# Mutations in a nanobody designed against a Rhizobium DUF982 protein

## The starting design

The starting design is a nanobody (VHH) that sets all three CDR loops against a mostly helical surface of a DUF982 domain-containing protein from Rhizobium. All structures and binding effects described here are computed, not measured.

Target sequence: MCLPSGLTLINCVIHNVPFLECGSGNLVPAPGWVIIVVERNRTLHTIASAAEALDMLFTNWPVVSGTAFVLALEACAGTVSGAVTQEEAQSAFLAAAVEAKVAFRIA

Starting nanobody: EVQLVESGGGLVQPGRSLTLSCAASGSITNLQLFGWYRQAPGKQRELVAAIFDTKTRYADSVKGRFTISRDNAKNSIYLQMNSLRPEDTALYYCARLSLYRDGESYWGQGTQVTVSS

Here is the predicted structure of the unmutated complex.
């Protein structure tokens, strides 16, 4: 499967591109997680799980304050321990993106 | 139930360093979310640093000056505070954060850090 212009399989899924146009995808979204594309510093980041969302909250997030940010940290960390579902973590992550005015699209 | 006890606060001059310690009454693991918070007079409590597994996150105001660490063998969380400024003056709390909205969060009593000439 080939990606148009270097897009990953995940980017193709997120932008509702026919799967025949998606290339080398090695990523499968975690069960219950719908792939999210997040724009940060003019770069697109494909988020396929709560673990990847947690990485972004820890490494590439514009704020460390706000109720939604803290709840997203808690929810995404909770999926690693098994206390939280991927769906719950995704909802918390999206709320944090809205709070921080981080642009995103959902597939 | 986990109890957290902070120590290491005190009065220090600007530019100096302190290490805060947080002793947990039970075993701690990498799969728990810990944070240091602080509350300055007249302000809301704010997250200073968080640690989960190998990941750390810092408030912009302390990034590069403060370091959070965890020692599971000693059941302890640490906050190394370097290049202290008067605006770092606050009551510092260690917390094990809940793992979602209605989970159990555990807080220490706090340790005072005062930075002044």
């Amino acid at each position: 499967m080939c990606l148009p212009s270097g897009l990953t399989l995940i980017n193709c899924v997120i932008h509702n591109v026919p799967f025949l146009e998606c290339g080398s995808g090695n990523l499968v979204p975690a069960p219950g997680w719908v792939i999210i594309v997040v724009e940060r510093n003019r770069t697109l980041h494909t988020i396929a799980s709560a673990a990847e969302a947690l990485d972004m909250l820890f490494t590439n997030w514009p704020v460390v304050s706000g109720t939604a940010f803290v709840l997203a940290l808690e929810a995404c960390a909770g999926t690693v321990s098994g206390a939280v579902t991927q769906e719950e973590a995704q909802s918390a992550f999206l709320a944090a993106a809205v709070e921080a005015k981080v642009a995103f699209r959902i597939a | 139930e986990v109890q957290l006890v902070e120590s290491g606060g005190g009065l220090v001059q600007p530019g100096r360093s302190l290490t805060l310690s947080c002793a947990a009454s039970g075993s701690i693991t990498n799969l728990q979310l810990f944070g240091w918070y602080r509350q300055a007079p007249g302000k809301q409590r704010e997250l200073v640093a968080a640690i989960f597994d190998t990941k750390t996150r810092y408030a912009d105001s302390v990034k590069g000056r403060f370091t959070i660490s965890r020692d599971n063998a000693k059941n302890s969380i640490y906050l190394q505070m370097n290049s202290l400024r008067p605006e770092d003056t606050a009551l510092y709390y260690c917390a094990r954060l809940s793992l979602y909205r209605d989970g159990e969060s555990y807080w220490g009593q706090g340790t005072q850090v005062t930075v002044s000439s």

Residues are numbered sequentially along each chain, not by an antibody scheme. In CDR1, Leu33 rests on target Leu73 and Glu74. In CDR2, Phe52 lies against target Leu54, Phe58, Ala77 and Val80, Lys55 forms a salt bridge with target Asp55, and Arg57 reaches the target backbone. In CDR3, Leu97 and Ser98 meet target Glu74, Leu99 touches target Gly78, and Tyr100 lies across target Ala75, Val84, Glu88 and Ala92.

## Arg57Ala

The CDR2 mutant Arg57Ala is predicted to bind more tightly than the starting design and becomes the incumbent, the design on which further mutations are made. The arginine hydrogen-bonds to the backbone of target Leu57, Trp61 and Val63 and leans on target Phe58 and Val64. Alanine keeps only the Phe58 contact. Those hydrogen bonds may not repay the cost of confining and desolvating a long, charged side chain.

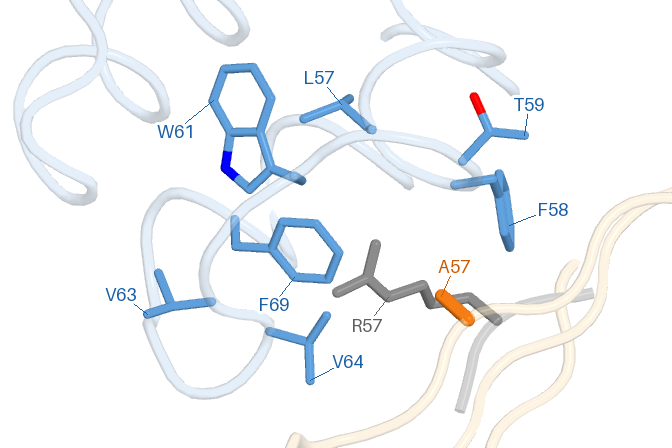
Arg57Ala, with the old side chain in gray, the new one in orange, and target residues including Leu57, Phe58, Trp61 and Val64 in blue. These views use one predicted model apiece and draw its polar contacts as dashes; only those that persist from model to model count as bonds in the text.

## Leu33Asp

With Leu33Asp in CDR1, the nanobody is predicted to bind far more weakly than the incumbent. Leucine sits against target Leu73 and Glu74, whereas the mutant cannot be placed reliably on the target. Aspartate would plausibly remove nonpolar contact while bringing a negative charge near Glu74.

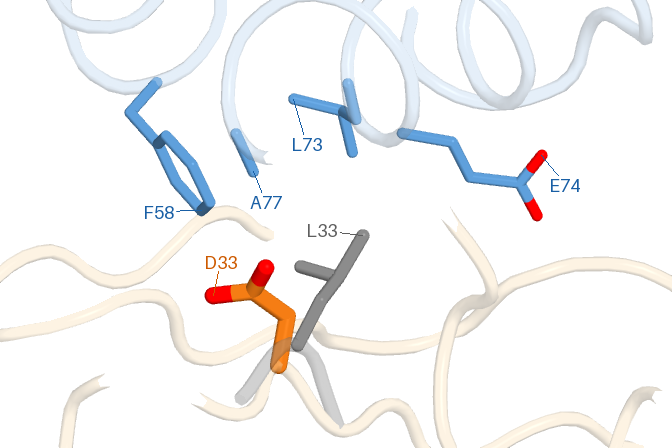
Leu33Asp superimposed on the earlier pose, beside target Phe58, Leu73, Glu74 and Ala77.

## Thr29Ser and Ser105Asp

Together, Thr29Ser in CDR1 and Ser105Asp in CDR3 give a mutant predicted to bind more tightly, and both are carried forward. Binder position 29 has no persistent target contact in either form. Ser105 grazes target Glu74, and Asp105 puts a like charge close to it, which is ordinarily unfavorable. The contacts do not explain the gain, and neither mutation can be credited alone.

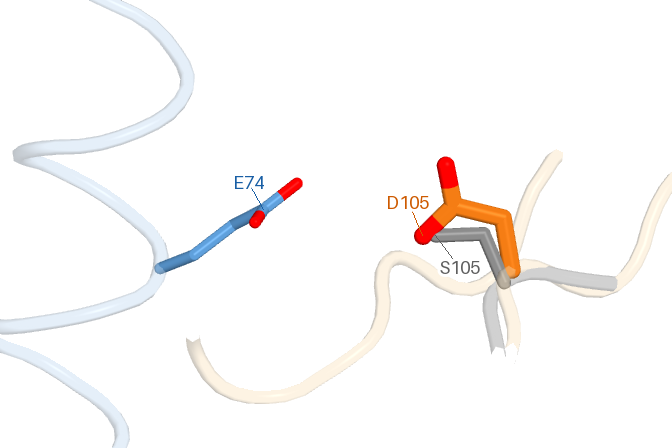
Ser105Asp beside target Glu74.

## Leu99Gly

The CDR3 mutant Leu99Gly is predicted to bind more tightly and becomes the incumbent. Leucine's contacts with target Ala77 and Gly78 give way to a hydrogen bond from the Gly99 backbone to target Glu74. Binder Tyr100 also gains a backbone hydrogen bond to Glu74, and binder Leu33 now reaches target Phe58. Glycine's flexibility may let the loop turn its backbone toward the carboxylate.

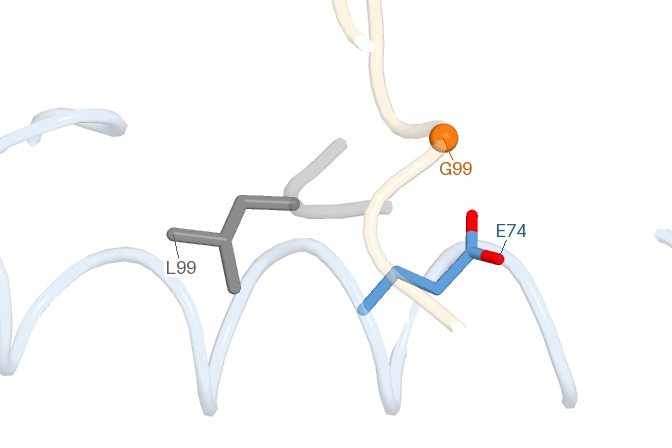
Leu99Gly near target Glu74, with the old binder superimposed on the new pose.

## Tyr58Thr

Tyr58Thr in CDR2 leaves predicted binding about the same and is not kept. Tyrosine and threonine each only brush target Val64, which suggests that the ring contributes little here.

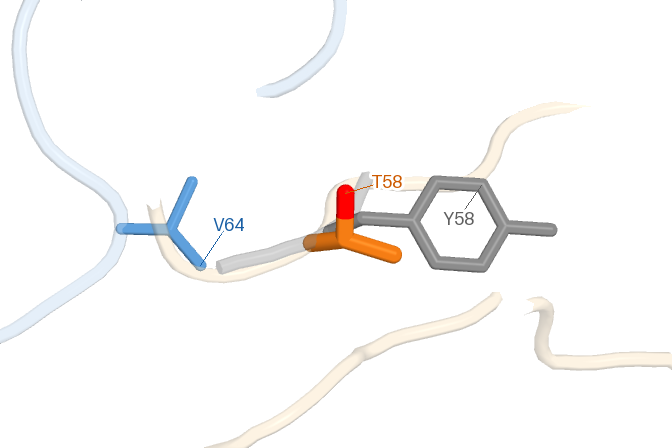
Binder Tyr58Thr beside target Val64.

## Leu33Asn and Phe52Met

The mutant combining Leu33Asn in CDR1 with Phe52Met in CDR2 is predicted to bind far more weakly. In the incumbent, Leu33 covers target Phe58, Leu73 and Glu74, while Phe52 covers target Leu54, Phe58, Ala77 and Val80. No dependable pose emerges for the mutant. A polar amide and a flexible thioether may suit this largely nonpolar patch poorly, though their effects cannot be separated.

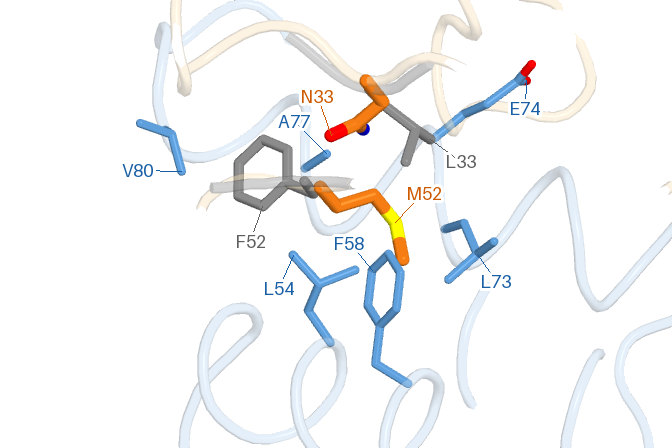
Leu33Asn and Phe52Met overlaid on the earlier pose, with target Leu54, Phe58, Leu73, Glu74, Ala77 and Val80.

## Ser98Tyr

Ser98Tyr in CDR3 yields a nanobody predicted to bind more weakly. The incumbent's serine makes only glancing contact with target Glu74, as does the tyrosine, and binder Leu33 gains a contact with target Ala77. These contacts leave the loss unexplained.

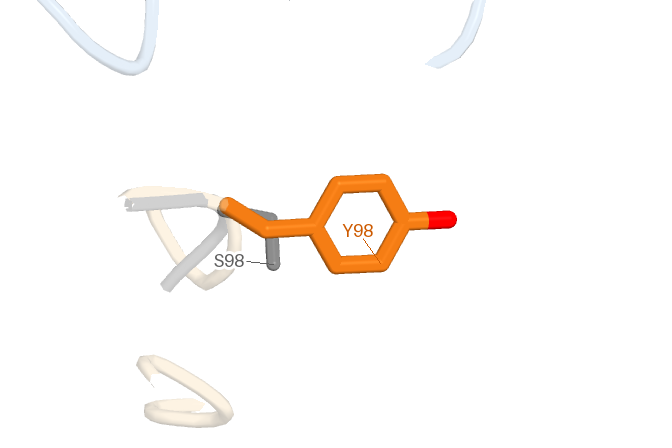
Ser98Tyr, with no target residue near enough to be drawn.

## Leu97Tyr

The CDR3 mutant Leu97Tyr is predicted to bind much more weakly. Like leucine, tyrosine lies against target Val70 and Glu74, but binder Tyr100 loses both its backbone hydrogen bond to Glu74 and its packing against that residue. The larger ring probably disturbs the fit of the loop around the glutamate.

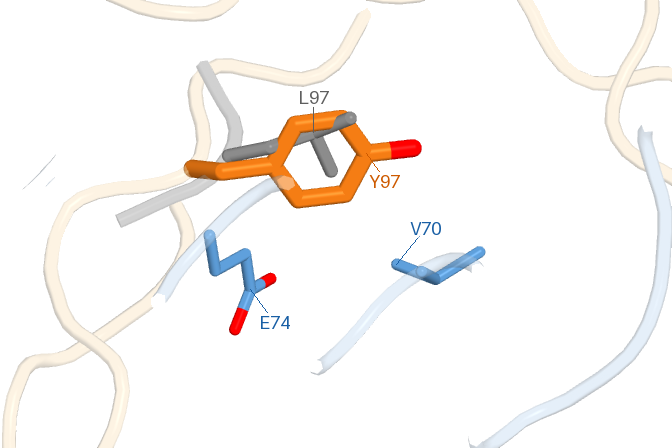
Leu97Tyr with target Val70 and Glu74.

## Tyr58Phe and Arg101Leu

With Tyr58Phe in CDR2 and Arg101Leu in CDR3, predicted binding is essentially unchanged, so the incumbent stands. Binder position 58 still only skims target Val64. Arg101 forms a salt bridge with target Glu88 and a hydrogen bond to the backbone of target Ala83, whereas leucine rests on target Gly78, Ala83 and Val84. Binder Leu33 and Ala50 both lose contact with target Phe58. The new nonpolar contacts may roughly offset these losses.

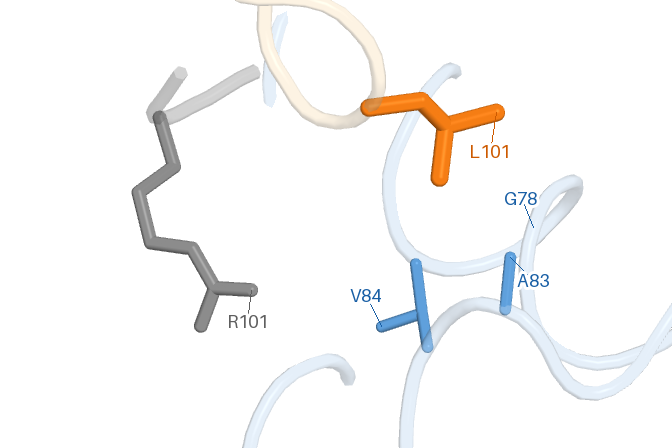
Arg101Leu near target Gly78, Ala83 and Val84, with the old binder overlaid on the new pose.

## Phe52Ile

The nanobody carrying Phe52Ile is predicted to bind far more weakly. Isoleucine retains contact with target Leu54, Phe58 and Ala77 but does not reach Val80. Hydrophobicity alone appears insufficient, perhaps because a shorter, branched side chain cannot cover the patch as a flat ring does.

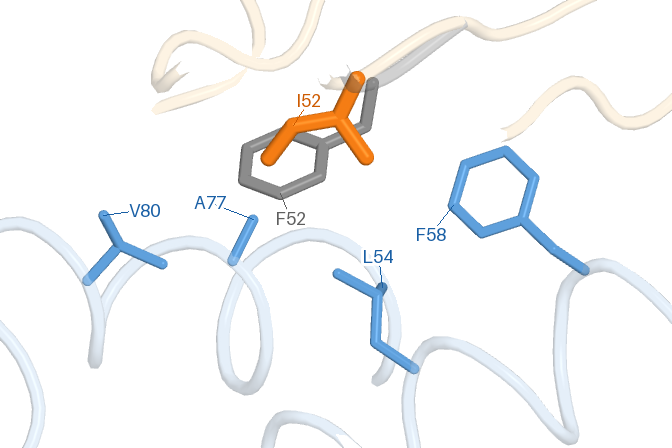
Phe52Ile among target Leu54, Phe58, Ala77 and Val80.

## Lys55Gly

Lys55Gly in CDR2 produces a mutant predicted to bind much more weakly. The incumbent's lysine lies along target Asp55 and Phe58. The mutant adopts a different pose, in which the Gly55 backbone hydrogen-bonds to target Ser91. The lysine may help hold the original orientation, or glycine may loosen the loop.

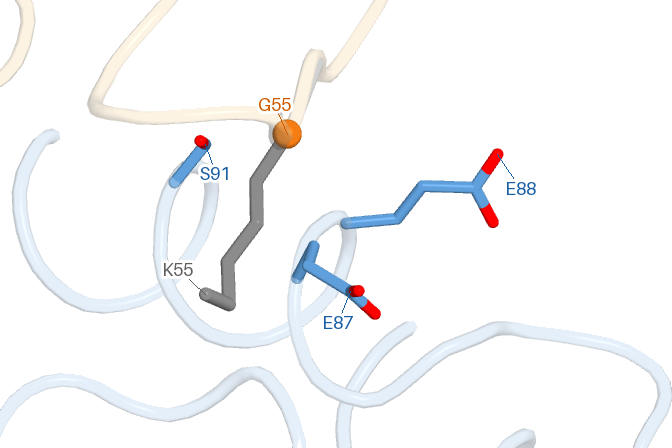
Lys55Gly with target Glu87, Glu88 and Ser91, the old binder superimposed on the new pose.

## Ala57Arg and Asp105Arg

When Ala57Arg is paired with Asp105Arg, the nanobody is predicted to bind far more weakly. Where alanine touches only target Phe58, Arg57 also meets target Trp61 and Val64 and hydrogen-bonds to the backbone of target Leu57 and Trp61. Arg105 removes the like charge near target Glu74 but finds no lasting partner. Binder Leu33 gains target Ala77, while the binder's framework residue Leu47 loses target Val64. The result agrees with the earlier preference for alanine at position 57, although Arg105 may share responsibility.

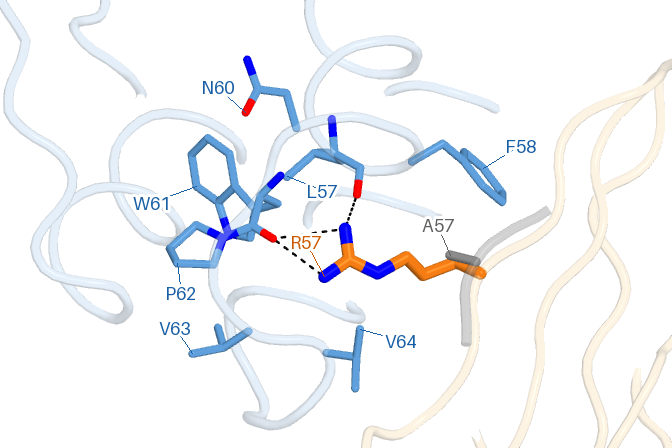
Binder Ala57Arg with target residues including Leu57, Phe58, Trp61 and Val64.

## Phe52Leu

The Phe52Leu mutant is predicted to bind far more weakly. Leucine keeps target Leu54 and Phe58 but gives up Ala77 and Val80. Elsewhere in the binder, Leu47 trades target Val64 for Val70, Ala50 leaves target Phe58, and Lys55 no longer rests on target Asp55. As with isoleucine, a smaller aliphatic group seems unable to span the patch.

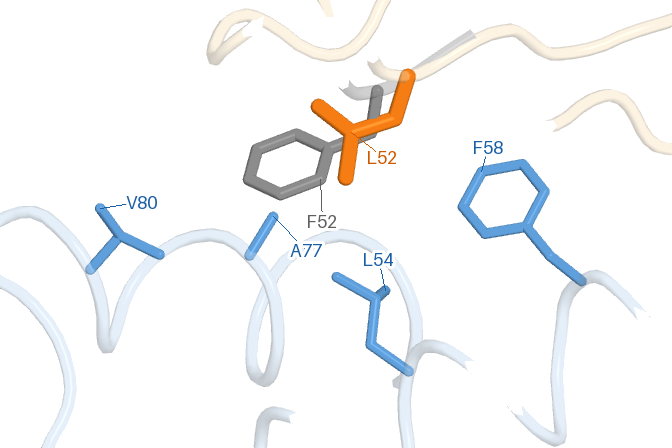
Phe52Leu among target Leu54, Phe58, Ala77 and Val80.

## Lys55Thr and Tyr100Ala

Combining Lys55Thr with Tyr100Ala gives a mutant predicted to bind much more weakly, and its placement on the target is uncertain. In the incumbent, Lys55 contacts target Asp55 and Phe58, and Tyr100 spreads over target Leu71, Glu74, Ala75, Val84 and Ala92. Alanine could hardly cover the same surface, but position 55 is also sensitive, so the loss cannot be assigned to either mutation.

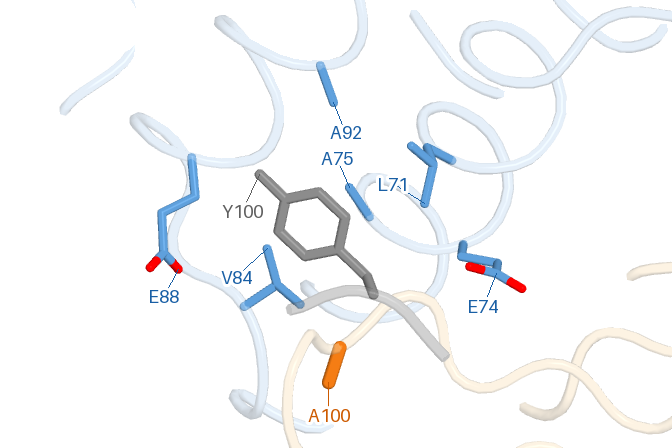
Tyr100Ala overlaid on the earlier pose, with target Leu71, Glu74, Ala75, Val84, Glu88 and Ala92.

## Ala50Ile and Ala57Phe

The CDR2 double mutant with Ala50Ile and Ala57Phe is predicted to bind more weakly. Both positions still touch target Phe58, and Phe57 adds target Val64. However, binder Leu33 loses Phe58 and binder Leu47 loses Val64. The larger side chains appear to displace their neighbors from the target, though neither is tested alone.

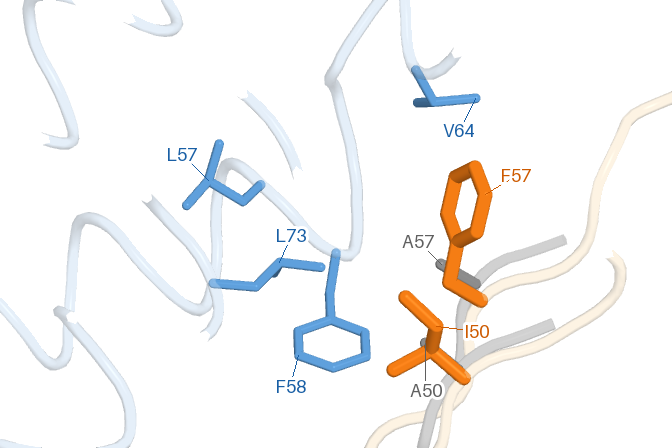
Binder Ala50Ile and Ala57Phe with target Leu57, Phe58, Val64 and Leu73.

## Leu97Phe and Asp105Thr

With Leu97Phe and Asp105Thr in CDR3, the nanobody is predicted to bind far more weakly. Phe97 preserves the contacts with target Val70 and Glu74, and the uncharged Thr105 just grazes Glu74, but binder Tyr100 loses its backbone hydrogen bond to that glutamate. The same bond disappears with Leu97Tyr, which points to aromatic bulk at position 97 without excluding an effect of Thr105.

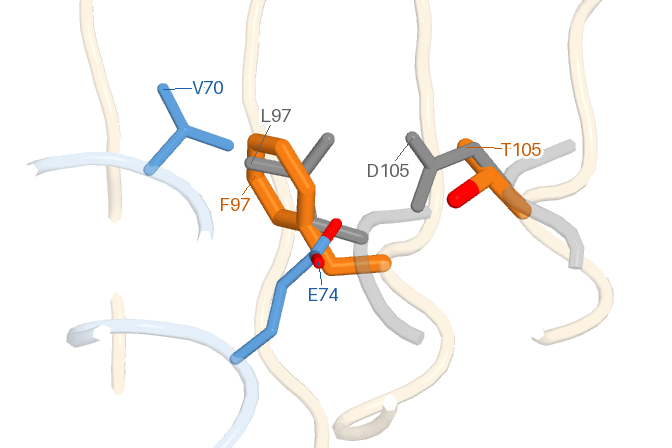
Leu97Phe and Asp105Thr beside target Val70 and Glu74.

## Ala57Asn

The Ala57Asn mutant is predicted to bind much more weakly. Asparagine keeps the contact with target Phe58 and adds a hydrogen bond to the backbone of target Leu57, while binder Leu47 loses target Val64. That loss also occurs in the double mutants carrying arginine or phenylalanine here, suggesting that a small residue lets the framework approach the target.

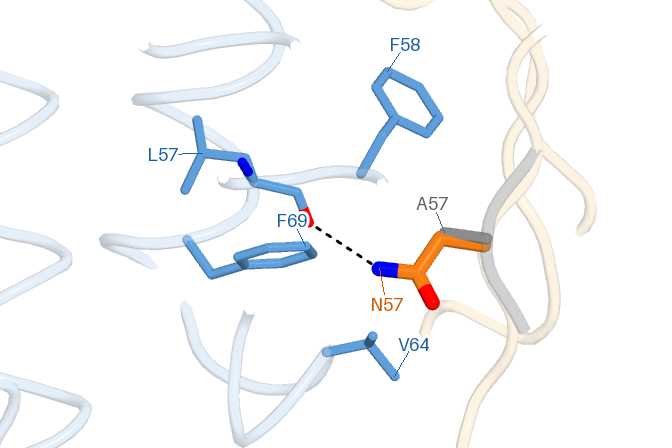
Binder Ala57Asn with target Leu57, Phe58, Val64 and Phe69.

## Arg101Ser

Arg101Ser makes little difference to predicted binding and is not carried forward. Serine gives up the salt bridge with target Glu88 and the hydrogen bond to the backbone of target Ala83, retaining only faint contact with Ala83 and Val84. As the leucine-containing mutant also suggests, these polar interactions seem to add little, perhaps because water competes for them.

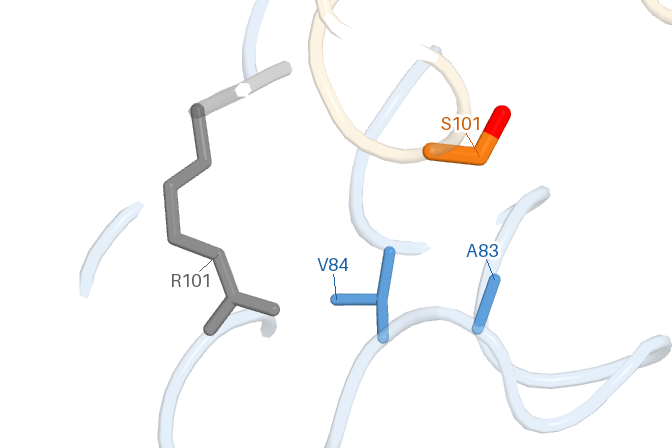
Arg101Ser near target Ala83 and Val84, with the old binder superimposed on the new pose.

## Ser98His and Asp105Glu

The mutant bearing Ser98His and Asp105Glu is predicted to bind far more weakly. Histidine lacks even the serine's light contact with target Glu74, Glu105 keeps a like charge near that residue, and binder Leu33 gains target Ala77. The contacts offer no clear cause. Together with Ser98Tyr, the result hints that rings fit poorly at position 98, but Glu105 may also contribute.

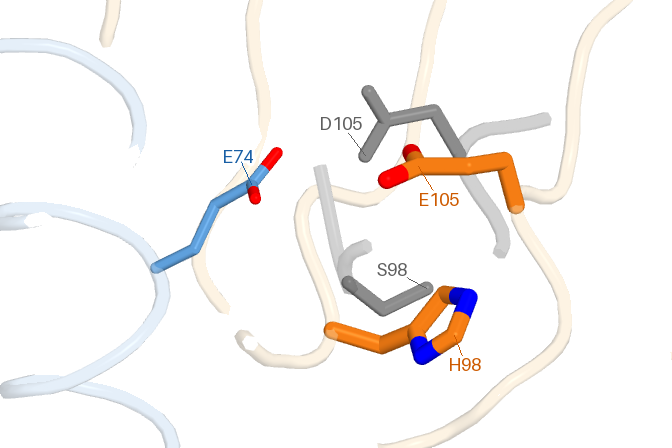
Ser98His and Asp105Glu with target Glu74.

## The final design

The best design overall carries Thr29Ser, Arg57Ala, Leu99Gly and Ser105Asp. It is predicted to bind far more tightly than the starting design, and its interface is modelled with confidence.

Final nanobody: EVQLVESGGGLVQPGRSLTLSCAASGSISNLQLFGWYRQAPGKQRELVAAIFDTKTAYADSVKGRFTISRDNAKNSIYLQMNSLRPEDTALYYCARLSGYRDGEDYWGQGTQVTVSS

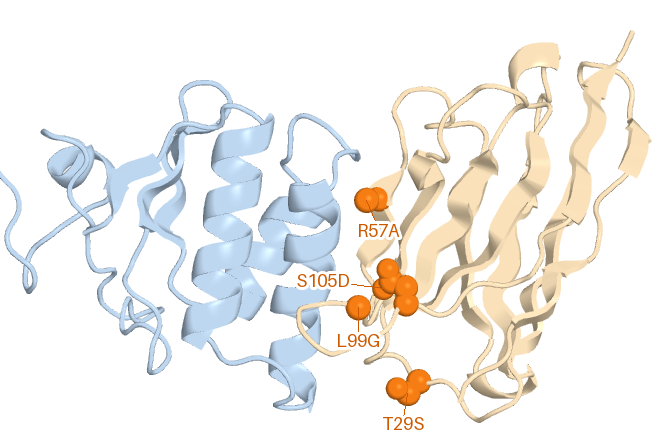
The final complex, with the target in pale blue, the binder in pale orange, and side chains that differ from the start as orange spheres.

## What this target wants from a binder

The predictions favor nonpolar coverage of target Leu54, Phe58, Leu73, Ala77 and Val80. Binder Phe52 and Leu33 are central to it, with Leu31, Ala50 and Ala57 alongside and Lys55 lying against target Asp55 and Phe58. Position 52 does best with its aromatic ring, and position 57 with alanine, which appears to leave room for binder Leu47 to meet target Val64.

Around target Glu74, the predictions favor a CDR3 that offers backbone hydrogen bonds, with leucine at 97, a small serine at 98, glycine at 99 and Tyr100 spread over the adjoining surface. Ser29 and Asp105 are favored as a pair, for reasons the contacts do not reveal. Binder positions 58 and 101 tolerate the replacements tried.

The predictions argue against aspartate at binder position 33, aliphatic substitutes at 52, glycine at 55, larger side chains at 57, and rings at 97 or 98. An added hydrogen bond or a bulkier hydrophobic group is not expected to help by itself, particularly where it costs neighboring residues their contacts.